# Side-chain choices in a minibinder against a fungal phosphotyrosine phosphatase domain

The starting design was a 93-residue minibinder modelled against a fungal phosphotyrosine protein phosphatase I domain-containing protein.

Target sequence: MKVAFVCLGNICRSPMAEAVFQHIINEKGLGDSVHVESFGTANYHVGDKPDYRTIATCKRHGIPINHRGQQIKPKHFKEFDFILCMDESNLYNLKRIQPNDSKAKVMLFGEYSTDGKYDKIVDDPYYGGEDGFEACYNQCVHFTENFIKQEL

Starting binder: GMKVEVLYLYYKEAKKIVEKRGYEKLKESNVKLDENISVNVIKINDEHVSAIVLDKKKEKAYFLEADYEKFKGMKLSEMEKKIYEEAKKLGLL

Computed backbone of the complex, before any changes:
């Protein structure tokens, strides 16, 4: 199974989701059965390390992160089984570039929200306070655990 | 014609991106082409010129990525004008 996480710039939300997902699937002994990457819809952070606050948040929770920004391309829609994005802008833009022969399931990561505890939209924390990165982390954990229950 | 990739952005987020990434280039590049429209180049490399177009009146924002070859030899104000005209041609403005 191949899973891609997508946000706008690929430095805050989607690298965190990738790192959290990778960590949890490894803890559950599923690391050999699931491949995970992350991408941005835009190109202006291609080659960049994650935002230092994403790195710091992952470090506080004991989660390794090693990533360079990369842009989603039409070919990825044939390579990945799931393309999980963070907000409605991501979803709209992904649907616009999705090729006709795509087999990827393109959806919000937050569709795996249960119990009404977490918003389905993972807001861009880049310009908010420090709490936004922790909120993103908590959403990523919750959605990942439910994804695993439902899809693995 | 010129191939341009377009992304539709949230206006508030796009405005913040322009404020942060366009700052080093905005003082020379934020020439007013239209009362309500700004064109903000945010990345230039061998492959692409990337810009954010803000429409203040409609509160709409677009990310445009175009081939660098179409801008080769232009100064920033010329790039902004070309991107503005392309956005109009695409029906975004």
């Amino acid at each position: 199974m191949k899973v891609a996480f997508v946000c706008l710039g690929n430095i805050c939300r989607s690298p965190m989701a990738e790192a959290v997902f990778q960590h949890i699937i490894n803890e559950k002994g599923l690391g050999d059965s699931v491949h995970v990457e992350s991408f941005g819809t835009a190109n202006y952070h291609v080659g960049d390390k994650p935002d230092y606050r994403t790195i710091a948040t992952c470090k506080r929770h004991g989660i390794p992160i090693n990533h360079r920004g990369q842009q989603i391309k039409p070919k990825h829609f044939k390579e990945f089984d799931f393309i999980l994005c963070m907000d409605e802008s991501n979803l709209y833009n992904l649907k616009r570039i999705q090729p006709n022969d795509s087999k990827a399931k393109v959806m919000l990561f937050g569709e795996y929200s249960t119990d009404g505890k977490y918003d389905k939209i993972v807001d861009d924390p880049y310009y908010g306070g420090e709490d936004g990165f922790e909120a993103c982390y908590n959403q990523c954990v919750h959605f990942t655990e439910n994804f695993i229950k439902q899809e693995l | 014609g010129m191939k341009v990739e377009v992304l539709y952005l949230y206006y508030k987020e796009a405005k913040k991106i322009v404020e942060k990434r366009g700052y080093e280039k905005l003082k020379e590049s934020n020439v007013k082409l239209d009362e309500n429209i700004s064109v903000n180049v945010i990345k230039i490399n061998d492959e692409h010129v990337s810009a954010i177009v803000l429409d203040k009146k409609k509160e709409k924002a677009y990310f445009l990525e175009a081939d660098y070859e179409k801008f080769k030899g232009m100064k920033l104000s010329e790039m902004e004008k070309k991107i503005y005209e392309e956005a109009k041609k695409l029906g975004l403005l």

The binder's first strand lay along a target helix, making backbone hydrogen bonds to S89, N93 and R96. Its first helix reached the target loops carrying Y44 and Y127, while its other strands faced target A42, N43 and Y44.

All structures and binding changes here came from computational predictions, not measurements. Each candidate was made from the template, meaning the best design up to that point.

## Candidate 1: E65Y

Binder E65, on strand 4, hydrogen-bonded to target N43 and Q71 and rested against N43. E65Y seemed to diminish predicted affinity. The variant had no reliable pose, but a bulky ring may be a poor substitute for a carboxylate between these amides.

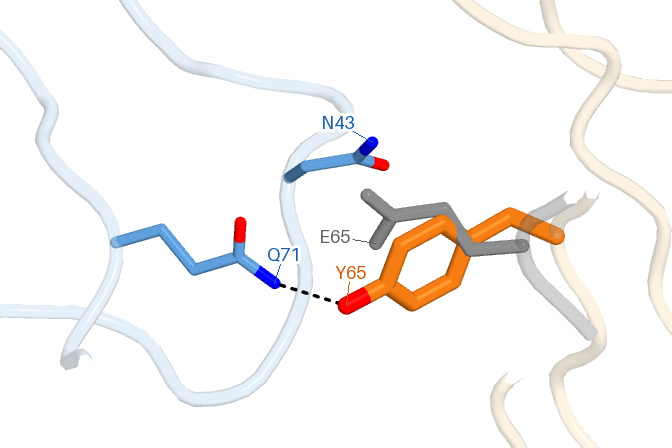
E65Y near target N43 and Q71, with the old side chain gray, the new one orange and target residues blue. The close-ups each come from a single predicted structure, whose polar contacts are dashed; some don't hold up in repeat predictions, and the text doesn't count them.

## Candidate 2: L7K

Binder L7, on strand 1, nestled against target T41, A42 and N93. In predicted binding, L7K fell far short of the template. Its placement was uncertain; the likely cost was forcing a charge into a spot suited to a nonpolar side chain.

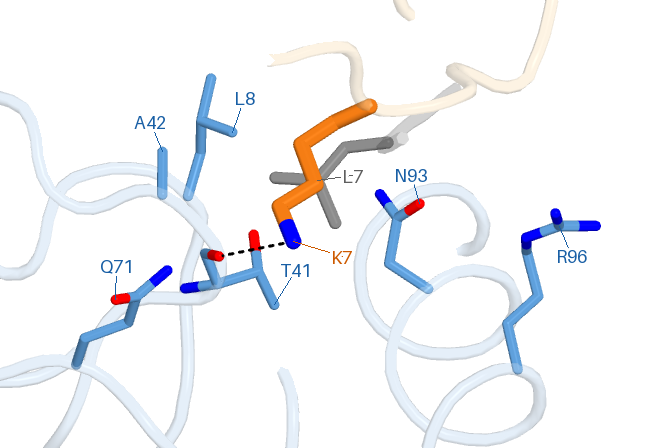
L7K among target L8, T41, A42, Q71, N93 and R96.

## Candidate 3: I17M

On helix 1, binder I17 touched target Y44 and Y127 and made a backbone hydrogen bond to Y127. Relative to the template, computed binding deteriorated with I17M. No dependable pose emerged. Since methionine is also hydrophobic, isoleucine's compact, branched shape may matter.

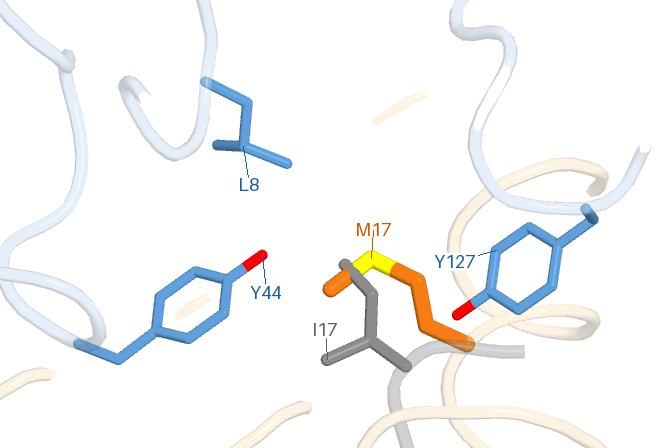
I17M with target L8, Y44 and Y127.

## Candidate 4: Y8K

Binder Y8, on strand 1, lay against target Y92 and R96, with backbone hydrogen bonds to S89 and N93. Introducing Y8K sharply lowered predicted affinity. The complex could not be modelled reliably, but lysine presumably sacrificed aromatic packing and brought positive charge near R96.

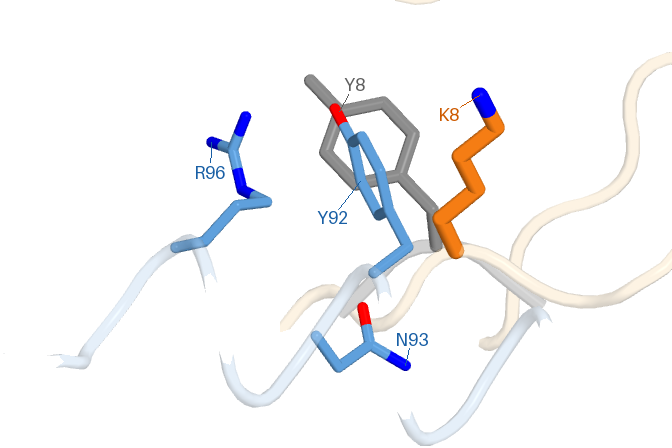
Y8K beside target Y92, N93 and R96.

## Candidate 5: I42W

Binder I42, on strand 2, leaned on target Y44. Grafting I42W onto the template greatly loosened its predicted grip. There was no trustworthy pose, though tryptophan was plausibly too large for the space beside Y44.

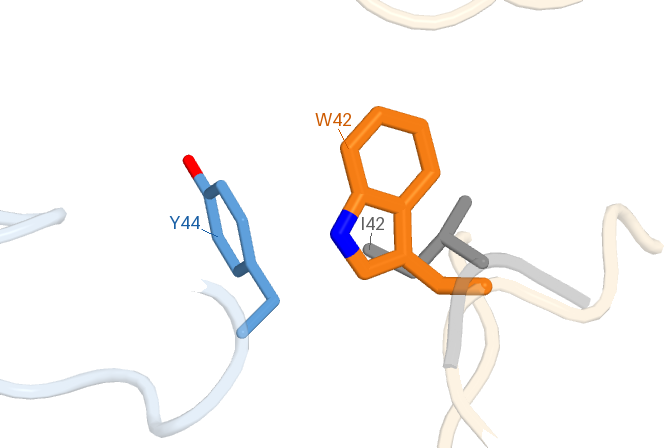
I42W laid onto the template's pose, next to target Y44.

## Candidate 6: R21I

Binder R21, on helix 1, contacted target Y44 and hydrogen-bonded to its backbone. Following R21I, the complex showed improved binding in the model. Isoleucine still touched Y44 but gave up the hydrogen bond, and binder E65 stopped packing against target N43. A compact hydrophobe may cover Y44 at less cost than a flexible, charged arginine. R21I was carried forward.

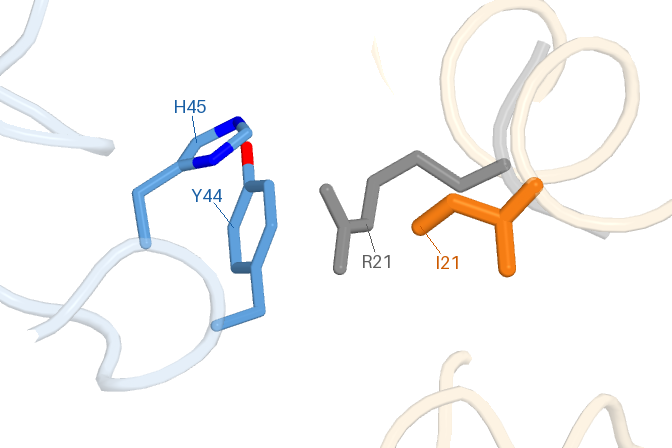
R21I with target Y44 and H45.

## Candidate 7: Y8K on the R21I template

Binder Y8 still sat against target Y92 and R96, backbone-bonded to S89 and N93. Here Y8K seemed to diminish predicted affinity severely, again without a reliable pose. The change on helix 1 apparently did nothing to relieve the need for this ring.

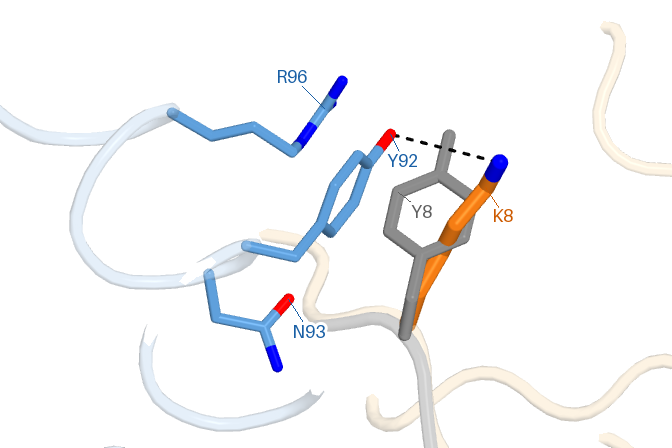
Y8K and the neighboring target residues Y92, N93 and R96.

## Candidate 8: E13P

Binder E13, on helix 1, held its negative charge close to target D87 and D124. E13P underperformed the template by a wide margin in predicted binding, and its pose was unresolved. Proline removed the like charge, but it lacks a backbone NH and probably distorted the helix.

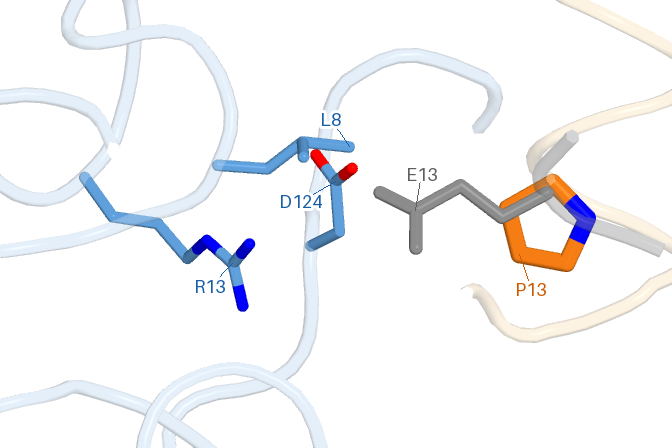
E13P near target L8, R13 and D124.

## Candidate 9: E65T

In this template, binder E65 retained its hydrogen bonds to target N43 and Q71. With E65T, computed binding deteriorated steeply. Threonine only grazed N43 and was probably too short to reach Q71. Binder H48 gained a hydrogen bond to N43, but binder Y10 lost its bond to the target S89 backbone, and binder I17 came away from target Y44.

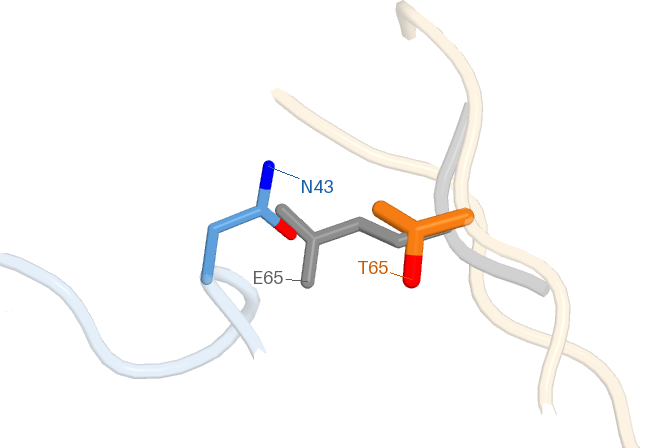
E65T beside target N43, with the old binder laid onto the new pose.

## Candidate 10: Y8T

This mutation put a small, strand-friendly residue in place of the binder ring that met target Y92 and R96. Introducing Y8T greatly lowered expected affinity and left the pose uncertain. Threonine is neutral, so the missing ring explains the results at position 8 better than charge alone.

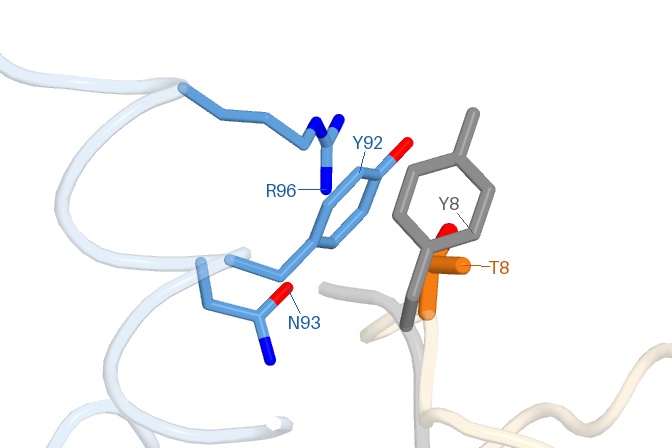
Y8T facing target Y92, N93 and R96.

## Candidate 11: E13Q

Binder E13 still faced the acidic target residues D87 and D124. Grafting E13Q onto the template improved its predicted grip. Glutamine hydrogen-bonded to D124 and made contact with target L8. The amide likely replaced repulsion with a hydrogen-bond donor of similar size while preserving the helix. The template became R21I+E13Q.

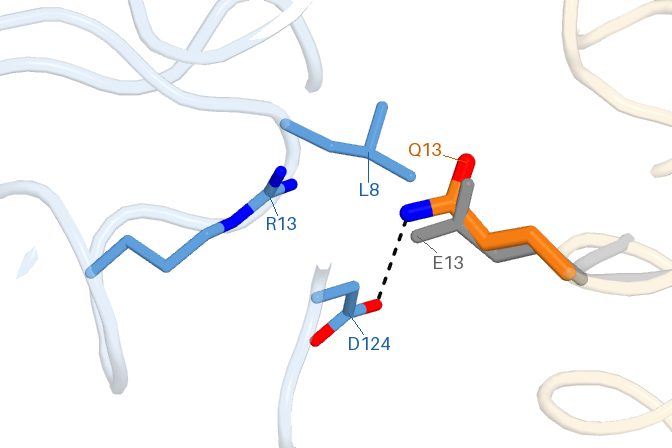
E13Q with target L8, R13 and D124.

## Candidate 12: F63S

Binder F63, on strand 4, pressed against target A42 and Y44. Following F63S, the complex showed better computed binding. Serine hydrogen-bonded to Y44, which now touched binder I52 and no longer I21. Removing the phenyl ring may have let Y44 settle closer to the sheet. The template became R21I+E13Q+F63S.

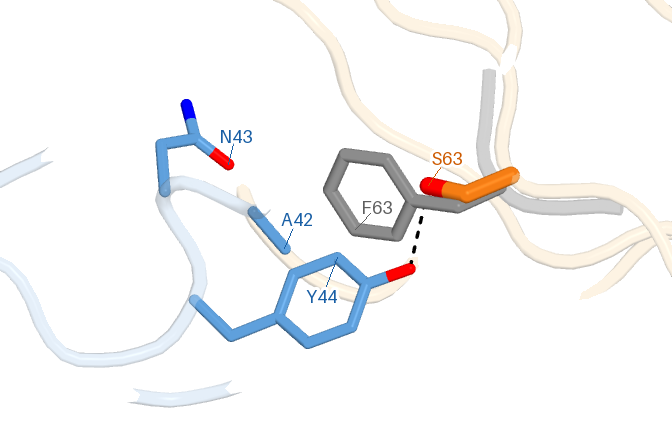
F63S beside target A42, N43 and Y44.

## Candidate 13: E65H

By now, binder E65 hydrogen-bonded only to target Q71. E65H seemed to weaken predicted binding. Histidine rested against target A42 but lost the Q71 bond. Together with the tyrosine and threonine results, this suggested that glutamate's reach and hydrogen-bond acceptors were hard to replace.

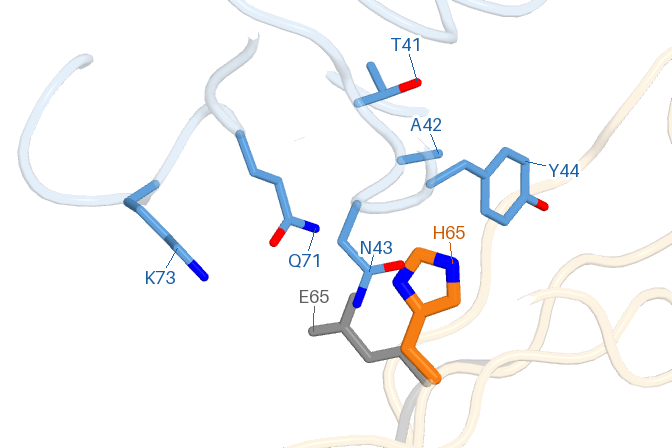
E65H among target T41, A42, N43, Y44, Q71 and K73.

## Candidate 14: I17K

Binder I17's remaining contact was its backbone hydrogen bond to target Y127. Relative to the template, modelled binding deteriorated sharply with I17K. Lysine kept that bond, touched target Y44 and hydrogen-bonded to target H45, but binder Q13 lost its hold on target L8 and D124. As with methionine, a longer, unbranched chain may have shifted the helix, at a cost the new contacts could not repay.

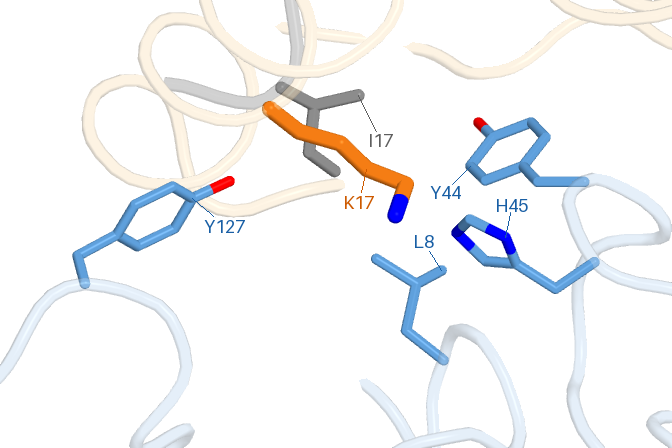
I17K with target L8, Y44, H45 and Y127.

## Candidate 15: K20Y

Binder K20, on helix 1, lay against target Y126. Introducing K20Y kept predicted affinity about the same. Tyrosine hydrogen-bonded to Y126 and contacted both Y126 and Y127. These contacts did not explain the lack of gain, and the template kept K20.

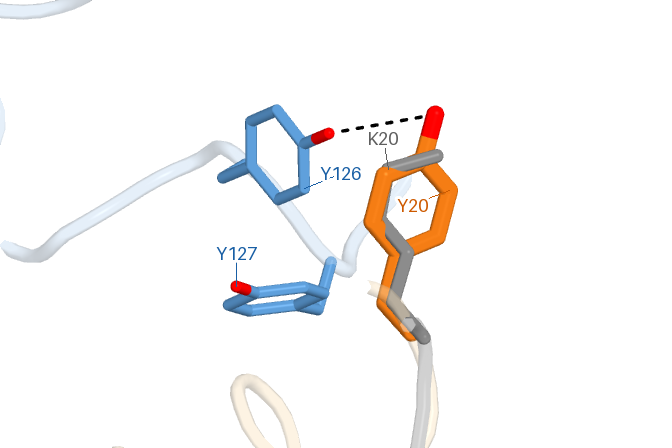
K20Y next to target Y126 and Y127.

## Candidate 16: K43E

Binder K43, on strand 2, flanked target Y44. Putting K43E into the template drastically loosened its modelled grip, and no convincing pose was found. The charge reversal or the shorter aliphatic stretch could have been responsible; the original contact did not settle which.

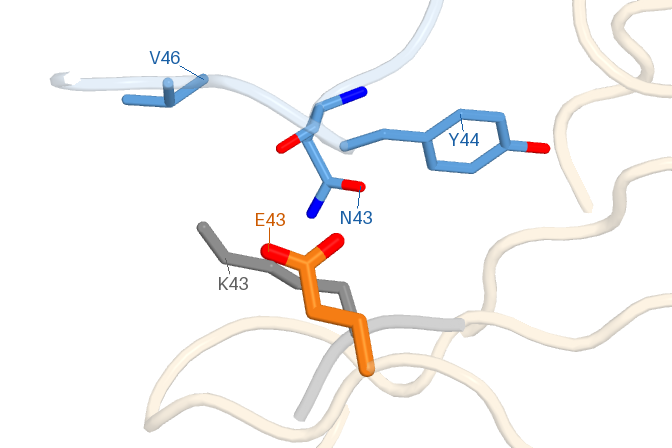
K43E laid onto the template's pose, near target N43, Y44 and V46.

## Candidate 17: Q13K

Binder Q13 touched target L8 and hydrogen-bonded to D124. Following Q13K, predicted binding was heavily impaired, with no dependable pose. Opposite charge alone was evidently insufficient near the target's aspartates, perhaps because lysine was too long or too costly to bury.

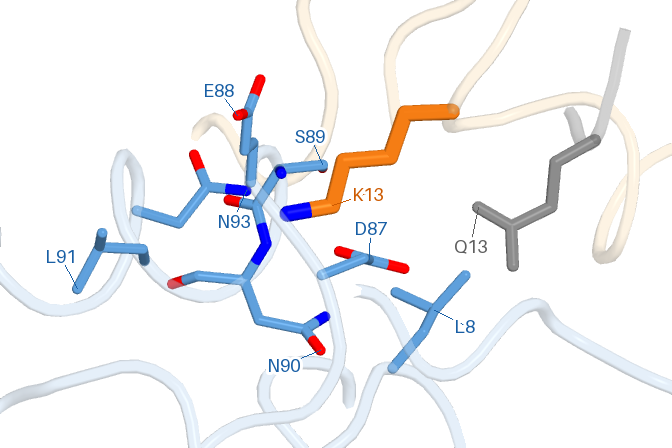
Q13K laid onto the template's pose, with target residues including L8, D87, E88 and S89.

## The final design

The best design was R21I+E13Q+F63S, from candidate 12. Its predicted binding was far better than the starting design's, and its interface was modelled with confidence.

Final binder: GMKVEVLYLYYKQAKKIVEKIGYEKLKESNVKLDENISVNVIKINDEHVSAIVLDKKKEKAYSLEADYEKFKGMKLSEMEKKIYEEAKKLGLL

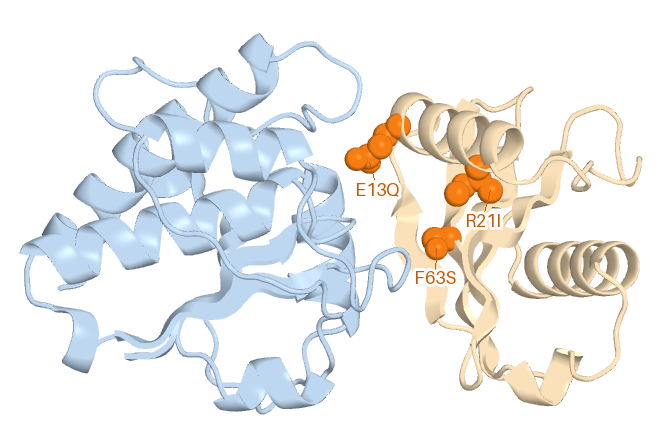
The final complex, with the target pale blue, the binder pale orange and the side chains of R21I+E13Q+F63S as orange spheres.

## What this target wants from a binder

The predictions favored a first strand hydrogen-bonded along the target helix, with nonpolar L7 and aromatic Y8 as anchors. Near target D87 and D124, they preferred a neutral amide at binder position 13 over either charge or proline.

Around target Y44, they favored modestly sized binder side chains: isoleucine at 17, 21 and 42, and a small hydroxyl at 63, with S50 and I52 also lining the site. Binder K43 was better kept than made acidic, and glutamate at 65 was the preferred partner for target Q71. Position 20 accepted lysine or tyrosine.

On the binder, the predictions argued against lysine at 7, 8, 13 or 17, longer chains at 17, bulky rings at 42, 63 or 65, a short side chain at 65, and loss of the ring at 8. Extra contacts alone were a poor guide to predicted affinity.